User: The target is a DUF211 domain-containing protein from Ignicoccus, possibly just one domain of it.

Target sequence: MGKIKRLLLDTLKPLKGLSIIDIAKEIVDMEGLGRVTIKVDEMDVETVTLSIIVEGDDIDFEKLKAALEERGVVIHSIDEVTAEKE

Starting minibinder sequence: RIRLLDMSADGDKTLDFALDISGMSDEERDDFFDLRDDFAVLAFELLGGDADDLEIDWFPDPDDPDVLYLTLEGEIENWELVRRIIAARAAQ

A model of the two together, with the target as the first chain:
């Protein structure tokens, strides 16, 4: 069964709230993850658009989505998925 | 409405933004100019900055009325992570 190794997420976050430094640190600590990269794409007076790259051995998307939402990050789309055999 | 044209850092001293406000009407720009320091504080905190004693400087582009520069000087816990964010943005 294939395992998800990498996701590229197009997301939106309120400008106020946790820093993206703290979000990256907290998310990368989740089981199955090894690297989180956050890129600031656009800013507005109230919101920021973030590209988030998540890499790991076996990424659980539903747990990742819930963890991001707890921190104010809403996923607009999955722009890239990388899977590997076993 | 605000597009981030550039984000850079000068050592462990300043965080600098170039902002495109071409999507704002004259009325929206007037409103933004009244509240722009609040925006600057939030942008600094977004990157892990501590806004206590934050120095905020705004500079218009002399040749382009749609471009504003923002320079922030204050405490950031981890400048290395900020520079990685800057580098990740530049790679696109």
């Amino acid at each position: 069964m294939g395992k998800i190794k990498r996701l590229l997420l197009d997301t939106l976050k309120p400008l106020k709230g946790l820093s993206i430094i703290d979000i990256a640190k907290e998310i990368v600590d989740m089981e199955g993850l090894g690297r989180v990269t956050i890129k600031v794409d656009e800013m507005d007076v109230e919101t920021v658009t973030l590209s988030i790259i998540v890499e790991g051995d076996d990424i659980d998307f539903e747990k990742l989505k819930a963890a991001l939402e707890e921190r104010g990050v809403v996923i607009h789309s999955i722009d890239e998925v990388t899977a590997e055999k076993e | 409405r605000i597009r981030l044209l550039d984000m850079s850092a000068d050592g462990d001293k300043t965080l600098d933004f170039a902002l495109d406000i071409s999507g704002m009407s004259d009325e929206e720009r007037d409103d933004f100019f009244d509240l722009r320091d609040d925006f600057a504080v939030l942008a600094f905190e977004l990157l892990g900055g501590d806004a206590d004693d934050l120095e905020i400087d705004w500079f218009p582009d002399p040749d382009d009325p749609d471009v504003l520069y923002l320079t922030l000087e204050g405490e950031i816990e981890n400048w290395e992570l900020v520079r990685r964010i800057i580098a990740a943005r530049a790679a696109q």

Expert: Every structure and outcome here comes from computer prediction, with no measurement of binding behind it.

User: The first mutant has F to I at position 39 and Q to Y at position 92. F39, in the binder's first helix, rests against target L15, M43 and V45, while the terminal Q92 hydrogen-bonds to target K39. Would you keep it or drop it?

Expert: Drop it; predicted binding suffers badly, and no reliable bound arrangement emerges. Losing the aromatic ring may leave a hydrophobic patch poorly covered, but either substitution could be responsible.

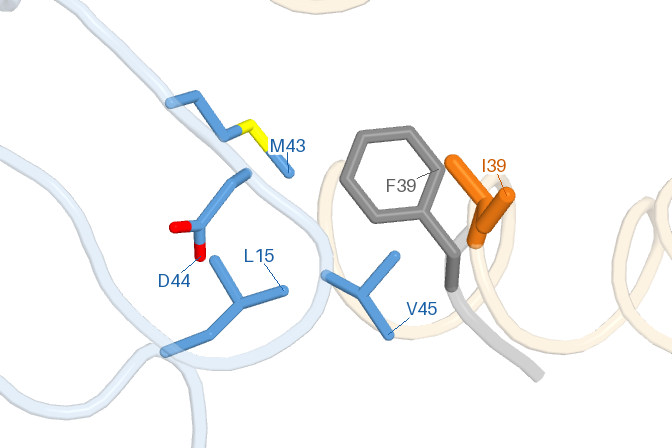
F to I at position 39 near target L15, M43, D44 and V45, with the old side chain gray, the new one orange and target residues blue. The close-ups each come from a single predicted structure, whose polar contacts are dashed; the text follows the consensus of the predictions, so the two can differ.

User: Would L to D at position 42 hurt the binder's grip? This first-helix leucine lies against target L15 and K16.

Expert: No, it is predicted to improve it, and this mutant becomes the parent sequence. D42 keeps both neighbors, and binder R89 gains contact with target V40. A negative side chain plausibly suits the positive K16 better than leucine does.

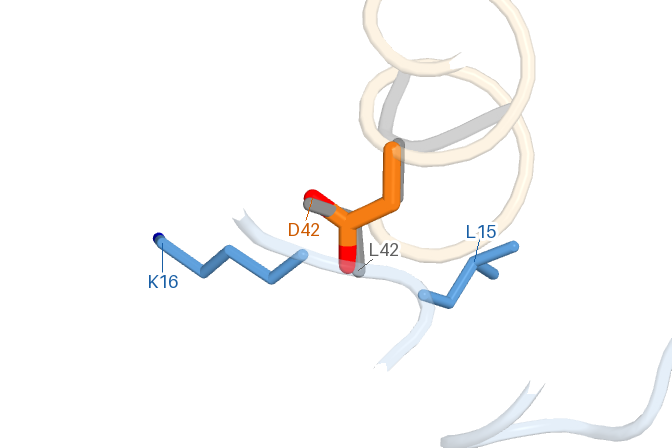
L to D at position 42, with target L15 and K16.

User: State how F to Y at position 32 alters the interaction. F32, also in the first helix, touches target V45.

Expert: The modelled interaction is diminished, so the parent sequence stays. Tyrosine still meets V45, and the contacts offer no clear explanation. Its hydroxyl may be unwelcome in nonpolar surroundings.

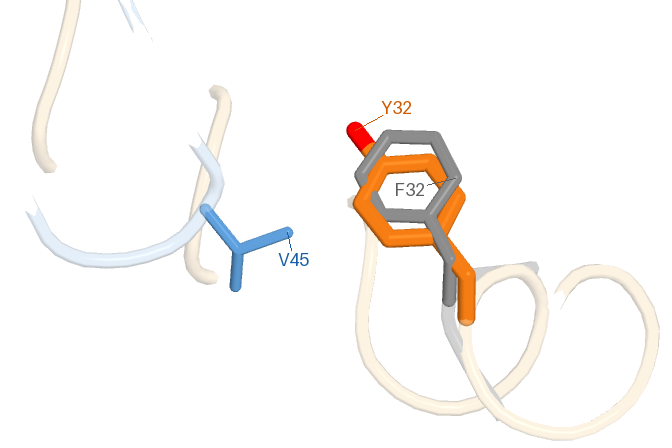
F to Y at position 32, with target V45.

User: Take L to V at position 4 with D to L at position 42. L4, in the binder's first strand, touches target M43 and has a backbone hydrogen bond with target E42; D42 sits against target L15 and K16. Is affinity enhanced over the parent sequence?

Expert: No, predicted affinity is greatly diminished. V4 loses M43 and pairs its backbone with target D41, while binder I2 trades its bond with target D44 for one with M43, suggesting that the strand slips. L42 keeps the same neighbors but reverses a favorable substitution, so both changes may contribute.

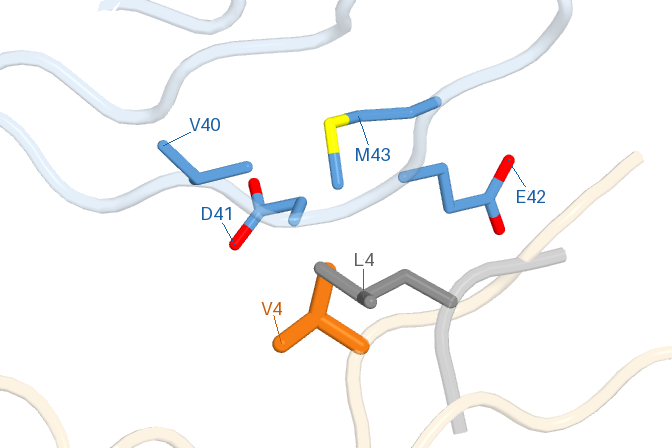
L to V at position 4, with target V40, D41, E42 and M43.

User: Would you keep or drop I to N at position 2? I2, in the binder's opening loop, lies against target D44 and V45, with a backbone hydrogen bond to D44.

Expert: Drop it; computed binding falls sharply, leaving no dependable placement on the target. Polar asparagine is probably a poor partner for V45, whose contact may help hold this end of the binder down.

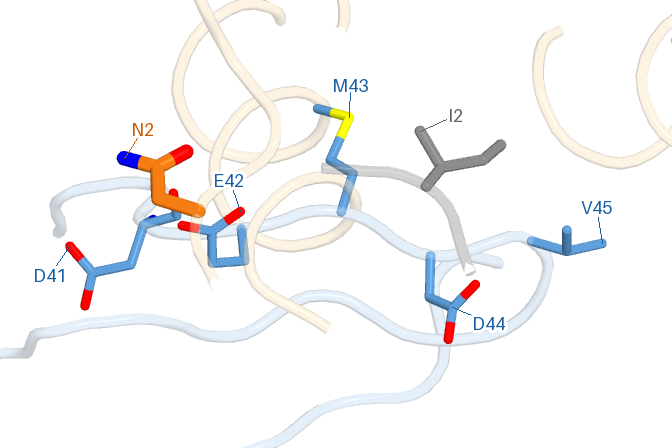
I to N at position 2, overlaid on the earlier design's pose, with target D41 through V45.

User: L46, in the binder's first helix, nestles against target K13, I20 and V48, and its backbone hydrogen-bonds to that of I20. Would L to I at position 46 hurt the grip?

Expert: Yes, it is expected to weaken binding severely, and the model cannot settle on a trustworthy complex. Isoleucine is just as large and hydrophobic but branches nearer the backbone, so this site likely selects for shape.

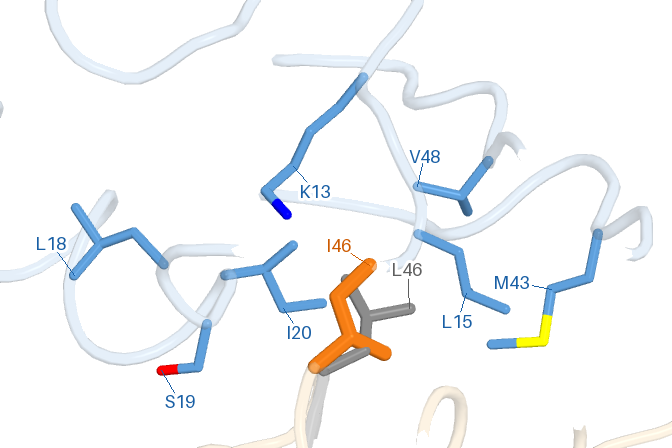
L to I at position 46, with target K13, L15, I20, V48 and nearby residues.

User: State how R to M at position 1 with L to S at position 46 alters the interaction. The binder's R1 touches target D44, and L46 contacts target K13, I20 and V48.

Expert: The predicted interaction is greatly diminished. M1 only grazes target E42 and D44. S46 retains the backbone bond to I20 but loses the side-chain packing, and binder I85 lets go of target I21. Serine probably leaves the site underfilled, though the two substitutions cannot be separated.

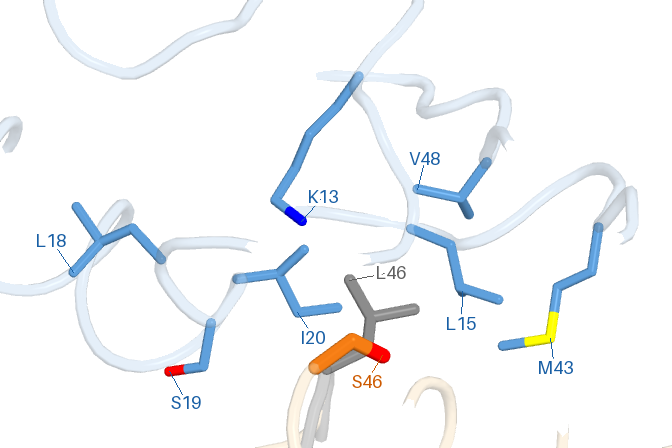
L to S at position 46, with target K13, L15, I20, V48 and nearby residues.

User: I85, in the binder's second helix, covers target I20 and I21. Does I to R at position 85 enhance affinity over the parent sequence?

Expert: No, modelled affinity is much lower. Arginine hydrogen-bonds to the backbone of target I38 but abandons both isoleucines, and binder R89 loses its packing with target V40. The new bond apparently cannot repay the lost hydrophobic cover.

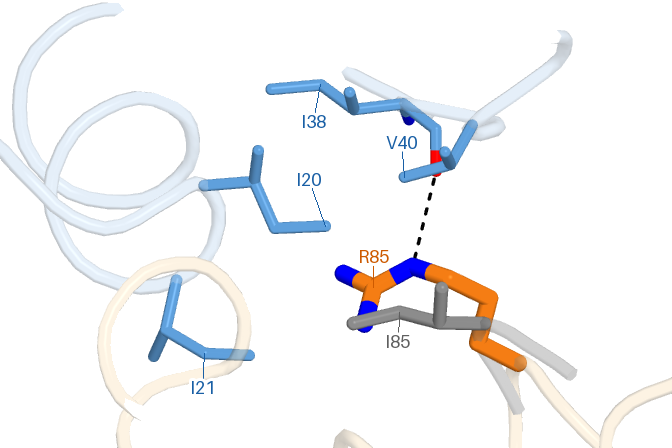
I to R at position 85, with target I20, I21, I38 and V40.

User: Would you keep or drop L to V at position 47? This first-helix leucine presses on target I20.

Expert: Drop it; predicted binding suffers. Valine merely brushes target S19, I20 and I21, while binder R89 loses its contact with target V40 and its bond to the backbone of D41. The shorter side chain seems unable to reach I20 properly.

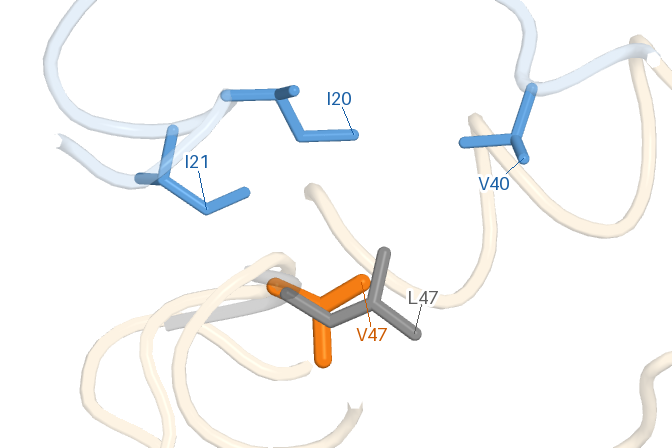
L to V at position 47, with target I20, I21 and V40.

User: Would L to A at position 47, the same leucine against target I20, hurt the grip?

Expert: Yes, it should weaken binding drastically according to the model, which finds no convincing bound position. The decline from leucine through valine to alanine suggests that this position needs enough nonpolar length to reach I20.

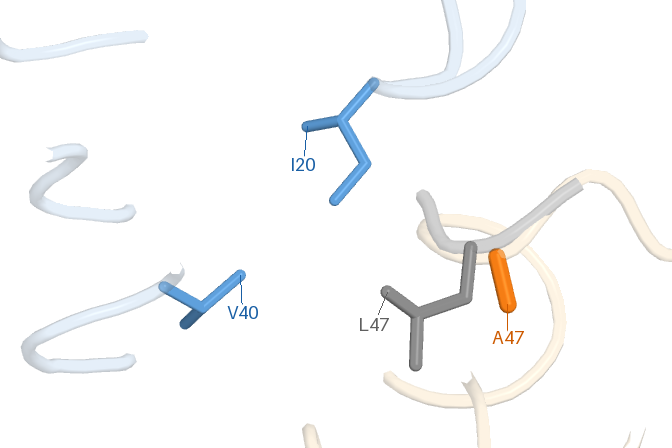
L to A at position 47, with target I20 and V40.

User: State how M to H at position 24 with A to F at position 88 alters the interaction. M24, in a binder loop, skims target V45, and A88, in the second helix, skims target K39.

Expert: The computed interaction is strongly diminished. H24 makes no lasting contact. F88 settles against target T37, K39 and I53, but binder I2 loses its bond to target D44 and its contact with V45, and binder R89 stops packing against target V40. The ring may nudge the binder out of place, although the histidine could also be at fault.

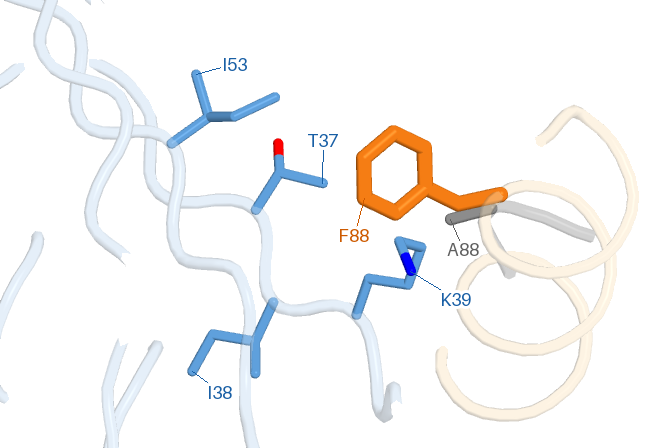
A to F at position 88, with target T37, I38, K39 and I53.

User: In the parent sequence, Q92 makes only slight contact with target K39. Does Q to M at position 92 enhance affinity?

Expert: No, predicted affinity is diminished. Methionine lies more fully against K39, but binder I2 shifts its backbone bond from target D44 to M43, and both I2 and binder F39 lose target V45. The local contacts do not explain these distant losses.

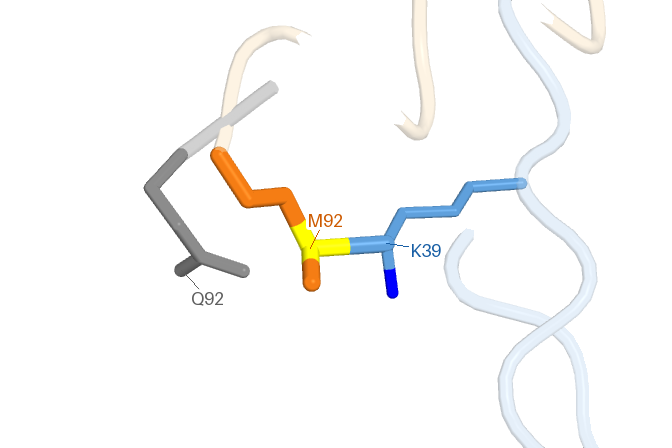
Q to M at position 92, with target K39.

User: Would you keep or drop A to L at position 43? The binder's A43, in the first helix, touches the target's M43.

Expert: Drop it; binding is expected to suffer. Leucine still touches M43, but binder F17 no longer does, and binder I2 loses target V45 and its bond to D44. The extra bulk probably crowds a spot where alanine already fits.

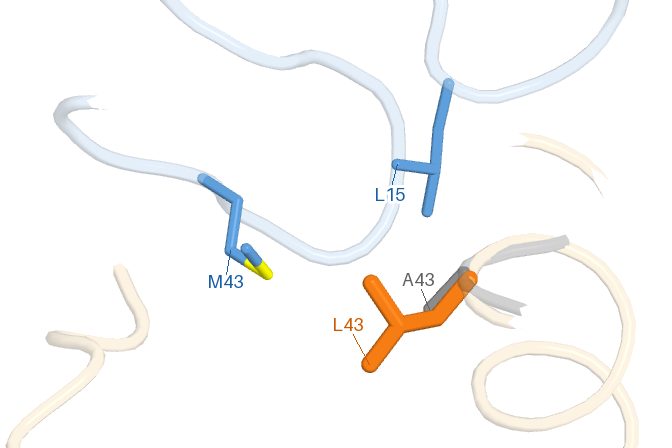
A to L at position 43, with target L15 and M43.

User: Consider R to S at position 1 with I to M at position 2. R1 touches target D44, and I2 contacts D44 and V45, with a backbone bond to D44. Would this hurt the grip?

Expert: No, it is predicted to improve it greatly, and both substitutions enter the parent sequence. S1 hardly reaches D44, while M2 preserves the isoleucine's contacts, so these say little about the gain. Flexible, nonpolar methionine may fit V45 more comfortably, but neither substitution can be credited alone.

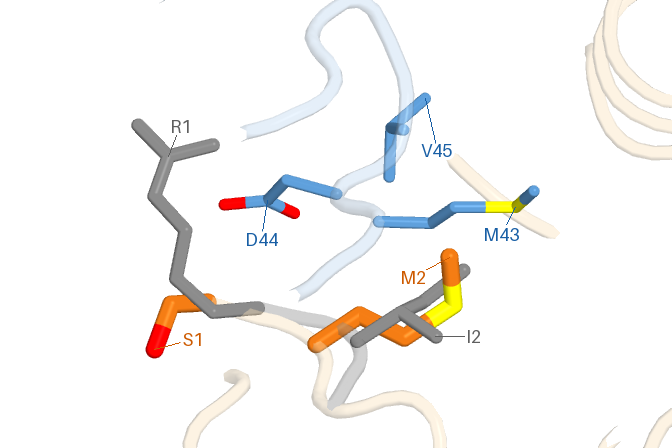
I to M at position 2 and R to S at position 1, with target M43, D44 and V45.

User: State how L to I at position 4 with L to F at position 46 alters the interaction. L4 touches target M43 and has a backbone bond with E42; L46 sits against target K13, I20 and V48.

Expert: The modelled interaction is greatly diminished. I4 keeps M43 but loses the bond. F46 retains its partners and spreads onto target L15, V40 and M43, yet binder M2 loses target D44 and binder F17 loses M43. The ring may be too large, or isoleucine may disturb the strand pairing, or both.

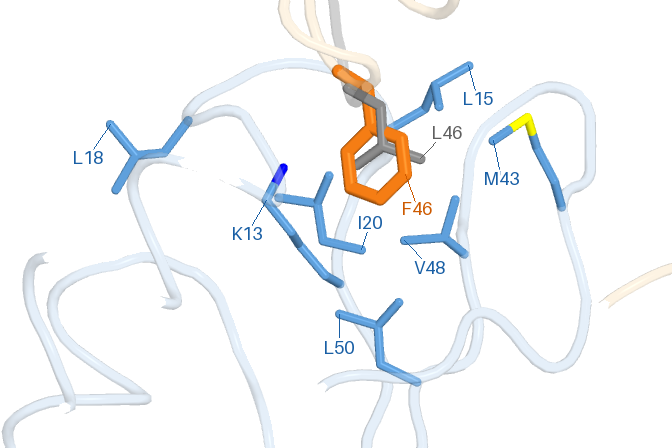
L to F at position 46, with target K13, L15, L18, I20, M43, V48 and L50.

User: Does M to P at position 2 with D to L at position 42 enhance affinity over the parent sequence? M2 contacts target D44 and V45, with a backbone bond to D44, and D42 lies against target L15 and K16.

Expert: No, computed affinity is far lower. P2 makes only glancing contact with target M43 and D44, and binder L4 loses its bond to target E42. Proline has no backbone NH to donate and may distort this stretch. L42 keeps its neighbors but gives up the charge near K16, so the blame may be shared.

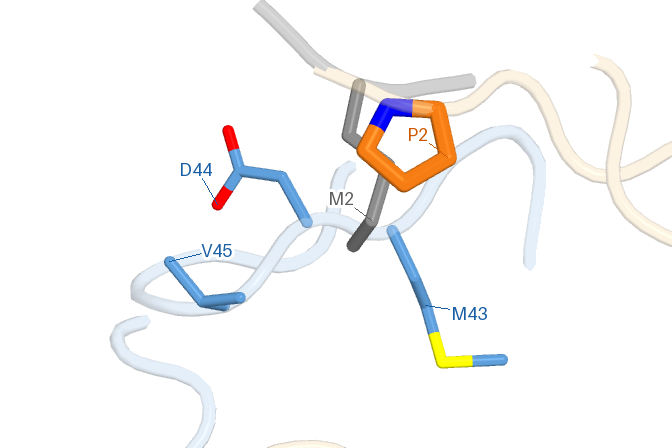
M to P at position 2, with target M43, D44 and V45.

User: Which design comes out best, and what does this target want from a binder?

Expert: The best carries R to S at position 1, I to M at position 2 and L to D at position 42. It has a confidently modelled interface and is predicted to bind far better than the start.

Final sequence: SMRLLDMSADGDKTLDFALDISGMSDEERDDFFDLRDDFAVDAFELLGGDADDLEIDWFPDPDDPDVLYLTLEGEIENWELVRRIIAARAAQ

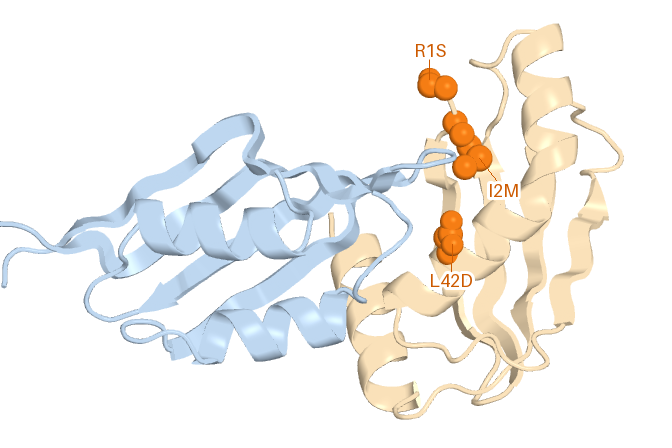
The whole final complex, with the target pale blue, the binder pale orange and side chains that differ from the start as orange spheres.

The predictions favor well-fitted hydrophobic side chains over two target patches. Around target I20 and I21, the binder needs leucine's shape at 46, its reach at 47 and a nonpolar residue such as isoleucine at 85, with L81 alongside. Around target L15, M43 and V45, the best design uses binder F17, F32 and F39, with a small alanine at 43.

At the edges, the predictions favor aspartate at binder position 42 near target K16, and the S1 and M2 pair, with M2 and L4 making backbone bonds to target D44 and E42. Binder R89 bonds to the backbone of target V40 and D41, and Q92 to target K39.

They argue against asparagine at binder position 2, tyrosine at 32, added bulk at 43, isoleucine at 46, shorter side chains at 47, arginine at 85 and methionine at 92. Extra contact alone is a poor guide, since mutants that gain it here often lose the modelled hold on target D44 and V45.